# A nanobody against the strands and loops of a minor tail protein

The surface covered in this study of a minor tail protein was a set of strands and their adjoining loops. The strands carried leucine, isoleucine, valine, methionine and tryptophan among charged side chains, while the loops added prolines and further charges.

Target sequence: MSKIDNFRRELRYNAKVFQVLAEKEIPYLVWHGPDGRTVEAKTPVKGLAILFKTTPMPEGKVLLIVKPTGMKPWVEEITEAILLQRIHNYVRKILS

Starting nanobody (VHH) sequence: QVQLQESGGGLVQAGGSLRLSCAASERLSDIYLIGWYRQAPGKEREFVATINNYGTLKYADSVKGRFTISRDNAKNTVYLQMNSLKPEDTAVYYCAALLERRGDFVFYWGQGTQVTVSS

Here is the predicted structure of the unmutated complex.
């Protein structure tokens, strides 16, 4: 896969993270690293942030990383088709 | 600066077995996802098998029942036992690992090891 294709894929994946956070009125920061962007959600719970990273993978898959403050990350390889719902599910689970 | 060193590739006849090894320069307990991908000539790199930080194993449908991923934490090594090999398993096999570095999640790749399955 070309670097441009991976960049465009990551933009689409991050847009889904932004969509969920916007719907839940959760502010966030975007950190730029050598292997792409990390979204830090500033949850309403004091001391609790959630890191999201989406990485394009072979065969059209997405590596989704979700890391709440002080916890081990959830890491899974999924299809783009379920990415939005999976982000919703993680946010609901972490804030419940 | 994580280093992943693959070994165990080679030439084998169809129906045979090989065991690949991936020695990591970090403790396996510090790695969030580690496993194997492969790339055949003229094809895109594809997923083979992984172990995540919760111990969950995942396999591509094309290798289920024939390949087994495992880890030895004391040796910082991940293995891919490949049984009942087929010519379509011919590829360069890459070890890959996901770690956290300075607050970022970084995916590292090994250099690859060639597996060739003759009919």
């Amino acid at each position: 896969m070309s670097k441009i294709d991976n960049f465009r894929r990551e933009l689409r994946y991050n847009a889904k993270v932004f969509q969920v956070l916007a719907e839940k009125e959760i502010p966030y920061l975007v950190w730029h690293g050598p292997d792409g962007r990390t979204v830090e959600a500033k949850t309403p719970v004091k001391g609790l942030a959630i890191l999201f990273k989406t990485t394009p993978m072979p065969e059209g898959k997405v590596l989704l990383i979700v890391k709440p403050t002080g916890m081990k990350p959830w890491v899974e390889e999924i299809t783009e088709a379920i990415l939005l719902q999976r982000i919703h599910n993680y946010v609901r689970k972490i804030l419940s | 600066q994580v280093q992943l060193q693959e070994s165990g590739g080679g030439l084998v006849q169809a129906g045979g077995s090989l065991r690949l090894s991936c020695a990591a320069s970090e403790r396996l307990s510090d790695i969030y996802l580690i496993g194997w991908y492969r790339q055949a000539p003229g094809k895109e790199r594809e997923f083979v098998a992984t172990i995540n930080n919760y111990g969950t194993l995942k396999y591509a449908d094309s290798v289920k029942g024939r390949f087994t991923i495992s880890r030895d934490n004391a040796k910082n090594t991940v293995y891919l036992q490949m049984n009942s090999l087929k010519p379509e398993d011919t590829a360069v096999y890459y070890c890959a690992a996901l770690l956290e570095r300075r607050g970022d999640f970084v995916f590292y790749w090994g250099q690859g090891t060639q597996v060739t399955v003759s009919s």

All structures and outcomes here were computed, so gains and losses reflect predictions and not measured affinities. Residues are numbered sequentially along each chain, without an antibody numbering scheme. Each step mutated the incumbent, the best design up to that point, and was compared with it.

## Step 1: L98Y

With L98Y in CDR3, computed binding went down. Neither the starting nanobody nor the mutant could be placed reliably on the target, so contacts could not explain the loss.

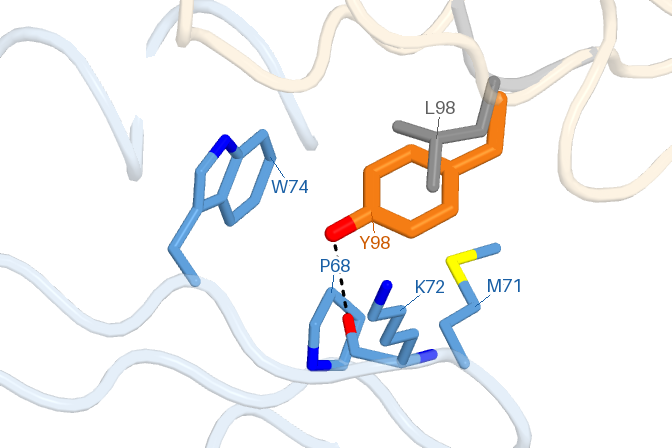
L98Y near target Pro68, Met71, Lys72 and Trp74, with the old binder laid onto the new pose, the old side chain gray, the new one orange and target residues blue. In every panel, a dashed line is a polar contact in that particular model; the text counts only contacts that most of the models share.

## Step 2: F105M

F105M, also in CDR3, brought a predicted loss. A flexible thioether replaced an aromatic ring, but the binding geometry remained too uncertain to interpret. The starting design stayed the incumbent.

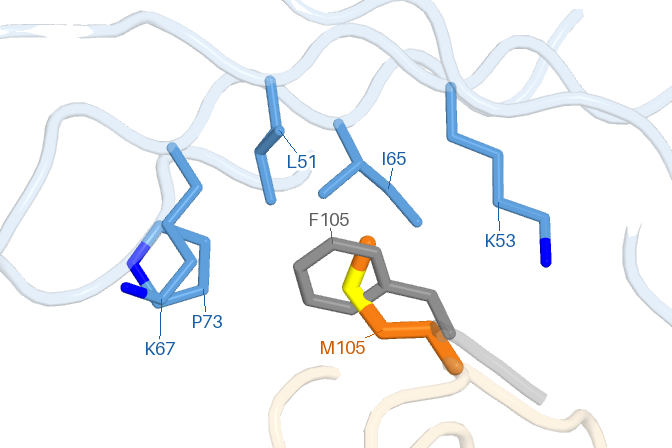
F105M with target Leu51, Lys53, Ile65, Lys67 and Pro73.

## Step 3: Y54R

The CDR2 mutation Y54R produced a large predicted gain and was carried forward. The nanobody now took a definite pose, in which Arg54 hydrogen-bonded to the backbone of target Lys72 and lay against target Trp74. Arginine can donate hydrogen bonds while resting on an aromatic ring, which may have suited this site, although removing tyrosine could also have mattered.

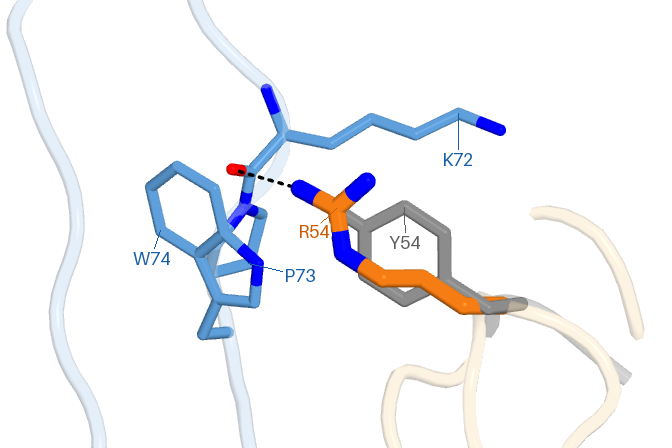
Y54R with target Lys72, Pro73 and Trp74.

## Step 4: F107M

F107M in CDR3 improved predicted binding and entered the incumbent. Phe107 had touched target Met57 and Leu63, and its backbone had hydrogen-bonded to target Asp35. Met107 kept only the Met57 contact in this model, while binder Asn53 came to rest against target Lys72. A flexible side chain may have let the nanobody settle differently, but the local contacts alone did not explain the gain.

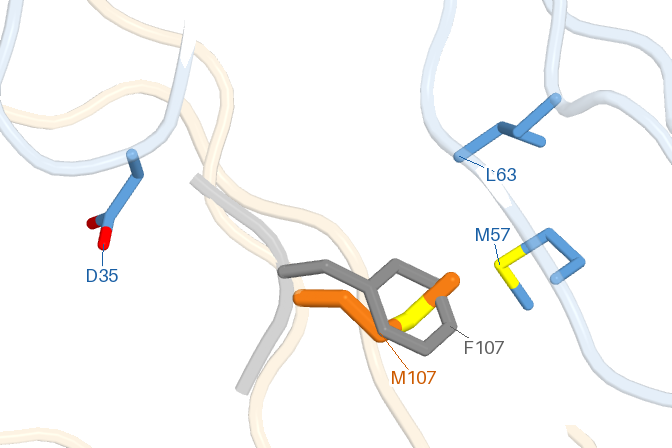
F107M with target Asp35, Met57 and Leu63.

## Step 5: L98I

After L98I, computed binding fell sharply. Binder Leu98 had sat on a hydrophobic patch formed by target Leu63, Ile65 and Val75, whereas the mutant had no dependable pose. Isoleucine matches leucine in size but branches closer to the backbone, which suggests that shape mattered here as well as hydrophobicity.

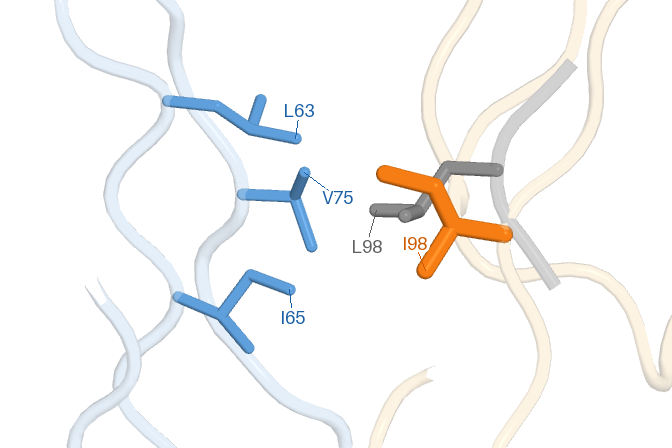
L98I with target Leu63, Ile65 and Val75.

## Step 6: N52Y and F105I

Together, N52Y in CDR2 and F105I in CDR3 caused a large predicted loss. Asn52 had hydrogen-bonded to the backbone of target Val75, and Tyr52 merely leaned on that residue. Binder Asn53 also parted from target Lys72. Ile105 preserved phenylalanine's backbone hydrogen bond to target Lys53 and its contact with target Ile65. The contacts therefore pointed toward CDR2, though neither mutation was tested alone.

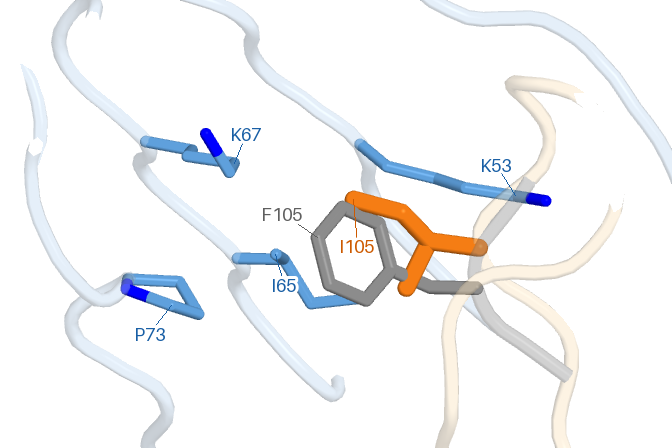
F105I with target Lys53, Ile65, Lys67 and Pro73.

## Step 7: R54N and F105Y

R54N with F105Y left predicted binding about unchanged, and the incumbent stood. Asn54 lost arginine's hold on target Lys72, Pro73 and Trp74, and binder Asn52 and Asn53 lost their hydrogen bonds to the target backbone. Tyr105 kept phenylalanine's contacts and added target Lys67 and Pro73. Broader packing in CDR3 may have offset the losses in CDR2.

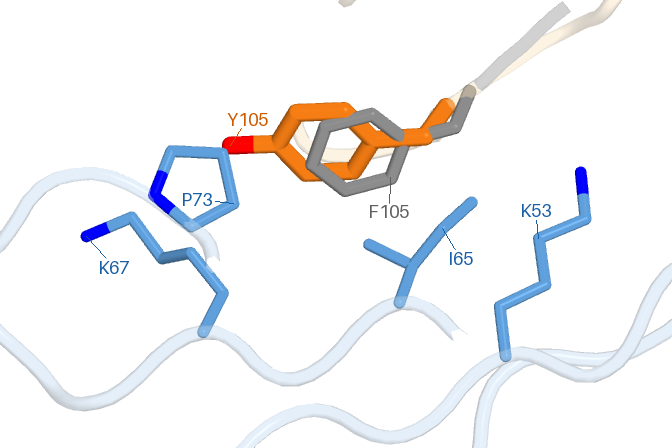
F105Y with target Lys53, Ile65, Lys67 and Pro73.

## Step 8: L98M and D104T

The CDR3 pair L98M and D104T greatly reduced predicted binding. Met98 still touched target Leu63 and Ile65 but exchanged Val75 for Thr55. Neutral Thr104 gave up aspartate's salt bridge with target Lys53 and only grazed target Gly33 and Pro34. Binder Phe105 lost its backbone hydrogen bond to the same lysine. Some new packing elsewhere apparently did not compensate, and either mutation could have been responsible.

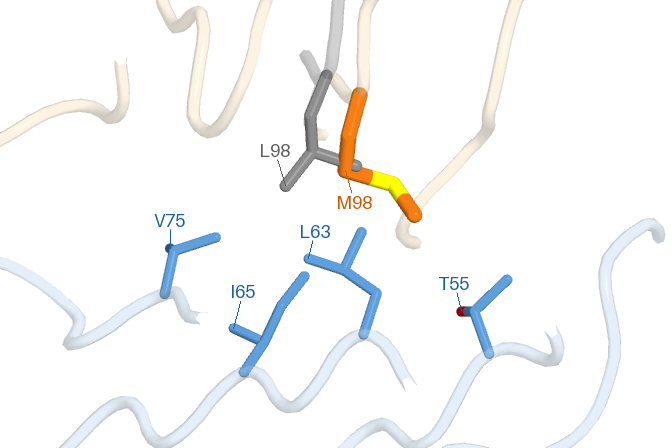
L98M with target Thr55, Leu63, Ile65 and Val75.

## Step 9: Y32R and L98N

When Y32R in CDR1 accompanied L98N, computed binding dropped steeply. Tyr32 had rested on target Pro73 and Leu98 on the hydrophobic patch, but the mutant could not be positioned with confidence. Both mutations put strongly polar groups where nonpolar packing had been, a plausible cost that could not be divided between them.

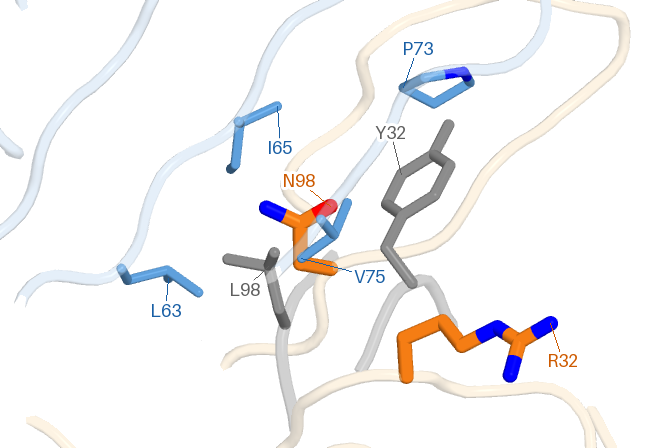
L98N and Y32R with target Leu63, Ile65, Pro73 and Val75.

## Step 10: Y32L and L33W

With the neighboring CDR1 mutations Y32L and L33W, computed binding went up, and both were retained. Leu32 maintained the contact with target Pro73. Where Leu33 had only brushed target Leu63 and Val75, Trp33 packed against both and reached Met57. Binder Glu100 also gained contact with target Lys67, and binder Phe105 with target Leu51 and Lys53. The broad indole probably covered the nonpolar surface more fully, although the gain belonged to the pair.

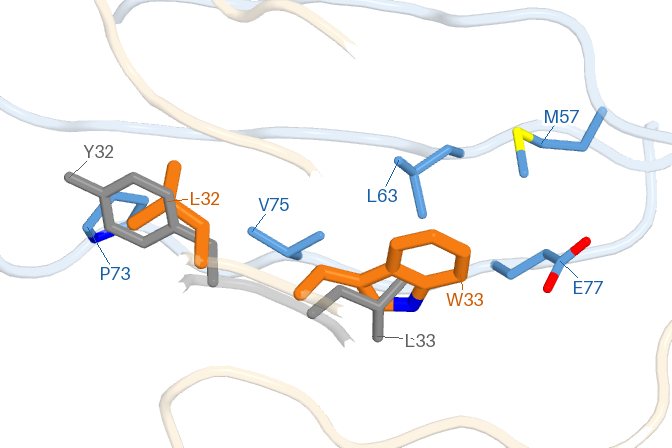
L33W and Y32L with target Met57, Leu63, Pro73, Val75 and Glu77.

## Step 11: N53R

N53R in CDR2 led to a large predicted loss. Asn53 had packed against target Lys72 and hydrogen-bonded to the backbone of target Pro73. Arg53 instead brought a positive charge close to that lysine. Binder Arg54 lost its hydrogen bond and packing with Lys72, and binder Asn52 its bond to target Val75. Repulsion and extra length may both have unsettled the loop.

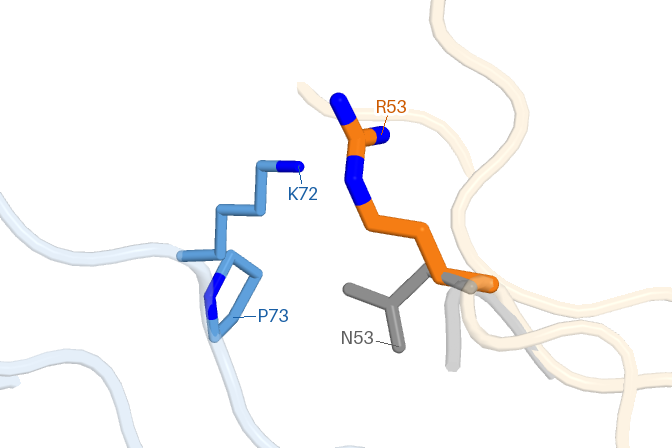
N53R with target Lys72 and Pro73.

## Step 12: L98Y and D104G

Combining L98Y with D104G sent computed binding far down. Tyr98 formed hydrogen bonds to target Lys53 and Thr55 and kept Leu63 and Ile65, but no longer touched Val75. Gly104 made no lasting contact, so the salt bridge to target Lys53 disappeared, as did the backbone bond from binder Phe105. The new polar contacts seemed a poor substitute for those surrendered.

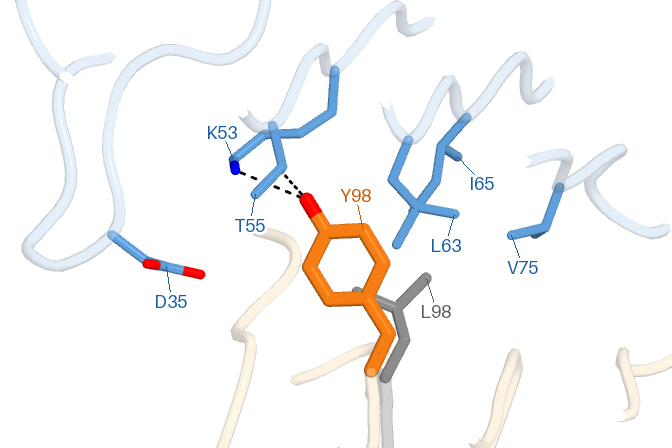
L98Y with target Asp35, Lys53, Thr55, Leu63, Ile65 and Val75.

## Step 13: T50I and L98F

T50I in CDR2, paired with L98F, strongly reduced predicted binding. Thr50 had scarcely reached target Glu77, whereas Leu98 had been seated on the hydrophobic patch. No reliable pose remained for the mutant. A poorly fitting ring would agree with the other results at position 98, but an effect of Ile50 could not be excluded.

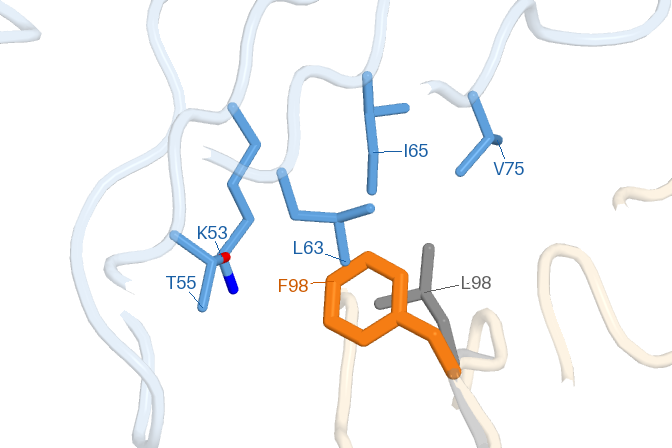
L98F with target Lys53, Thr55, Leu63, Ile65 and Val75.

## Step 14: L98H and D104R

A design carrying L98H and D104R showed a large predicted loss. His98 traded target Val75 for Thr55, and Arg104, opposite in charge to the aspartate that had paired with target Lys53, found no steady partner. The pose shifted, separating binder Glu46 from target Glu59 and binder Asn53 from target Lys72. The backbone bond from binder Phe105 broke again, and the two mutations' effects could not be separated.

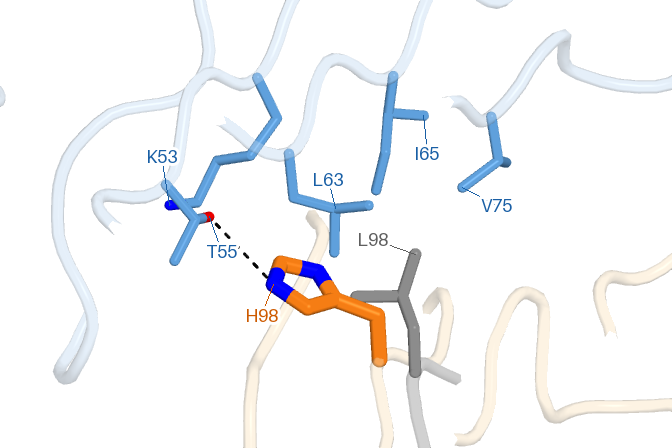
L98H with target Lys53, Thr55, Leu63, Ile65 and Val75.

## Step 15: T50N

T50N made little difference to predicted binding and was not kept. Like threonine, Asn50 only skimmed target Glu77, so this marginal position appeared to accept either small polar side chain.

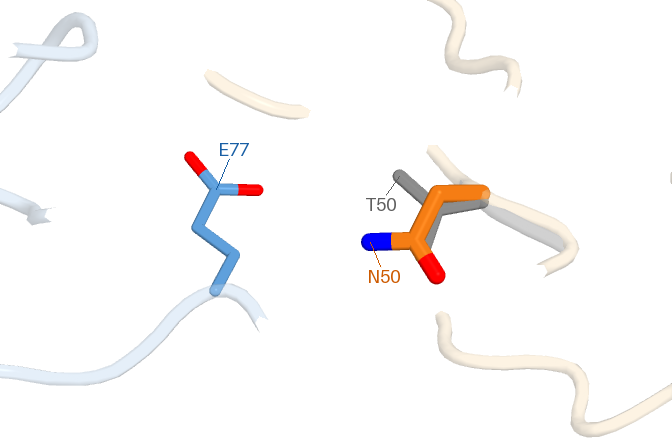
T50N with target Glu77.

## Step 16: W33L and R54Y

W33L and R54Y restored two starting residues, and computed binding fell a long way. Leu33 touched target Val75 but not Met57 or Leu63. Tyr54 kept the packing on target Lys72 and Trp74 and the hydrogen bond to the Lys72 backbone, but lacked the one Arg54 now made to Pro73. Binder Asn52 lost its bond to target Val75, and framework Trp109 left target Pro58. Removing arginine's charge from beside Lys72 apparently did not repay these combined losses.

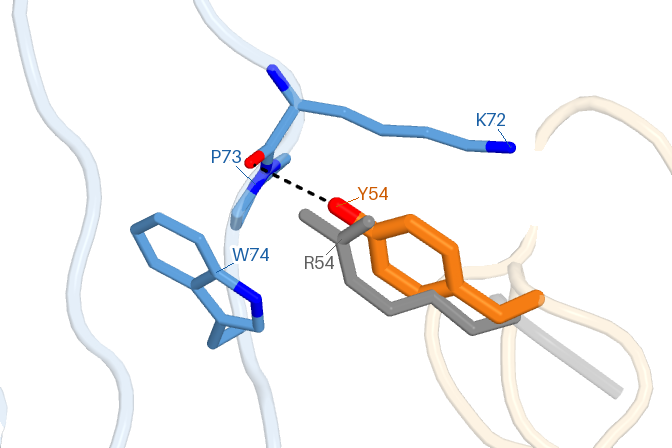
R54Y with target Lys72, Pro73 and Trp74.

## Step 17: N53Q

N53Q reduced predicted binding. Longer by one methylene, Gln53 lost asparagine's packing on target Lys72 and its hydrogen bond to the Pro73 backbone. Binder Asn52 also lost its bond to target Val75, and binder Arg54 its packing on target Trp74. Since glutamine is neutral, length itself probably mattered, with charge perhaps explaining the larger loss from N53R.

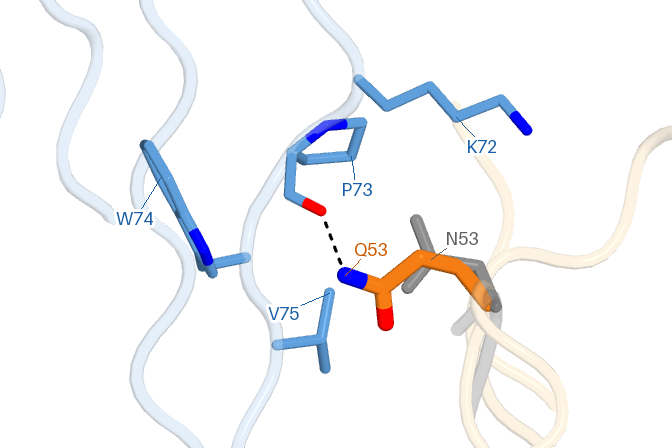
N53Q with target Lys72, Pro73, Trp74 and Val75.

## Step 18: W33S

W33S gave a predicted loss. Tryptophan had spanned target Met57, Leu63 and Val75, whereas small, polar Ser33 hardly reached Val75. Binder Trp109 again lost target Pro58. This single mutation supported the inference that a large nonpolar surface was useful at position 33.

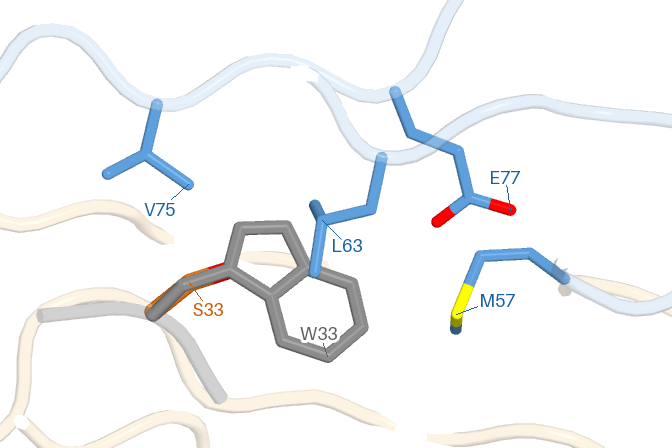
W33S with target Met57, Leu63, Val75 and Glu77.

## The resulting design: Y32L, L33W, Y54R and F107M

The incumbent from step 10 was the best design overall. Its predicted binding was greatly improved over the start, and its interface was modelled with confidence.

Final sequence: QVQLQESGGGLVQAGGSLRLSCAASERLSDILWIGWYRQAPGKEREFVATINNRGTLKYADSVKGRFTISRDNAKNTVYLQMNSLKPEDTAVYYCAALLERRGDFVMYWGQGTQVTVSS

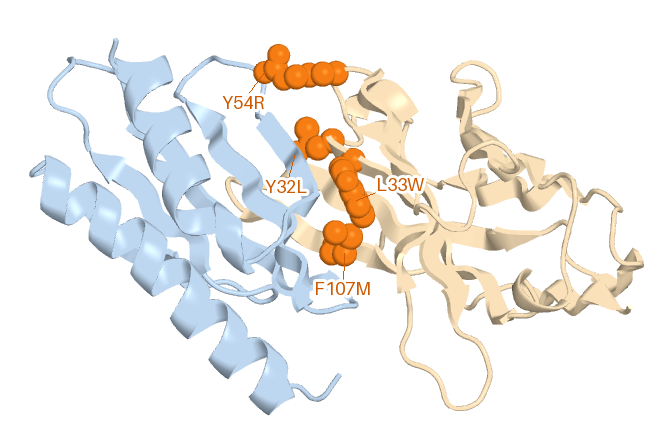
The whole final complex, with the target pale blue, the binder pale orange and the side chains changed by Y32L, L33W, Y54R and F107M as orange spheres.

## What this target wants from a binder

The predictions favored close nonpolar coverage of target Met57, Leu63, Ile65 and Val75, supplied by binder Leu98 and Trp33 with flexible Met107 alongside. Leu32 rested on target Pro73. Every design that replaced Leu98 fared worse, although only tyrosine and isoleucine were tested alone.

Along the target backbone from Lys72 to Val75, they favored hydrogen bonding from CDR2, with short amides at binder positions 52 and 53 and arginine at 54. Asparagine at 54 was tolerated in the one design that also carried Tyr105.

At target Lys53, the favored designs kept a salt bridge from binder Asp104, whose contribution was never isolated, and a backbone hydrogen bond from binder Phe105, which also packed against target Leu51, Ile65 and Lys67. Framework residues Tyr37, Arg45, Glu46, Phe47 and Trp109 covered the target from Met57 to Glu59, but their preferences went untested.

The predictions argued against reshaping binder Leu98, shrinking Trp33, placing a longer or positive side chain at 53, or returning to tyrosine at 54. Less directly, they also discouraged a bulky ring at 52 and removal of the negative charge at 104.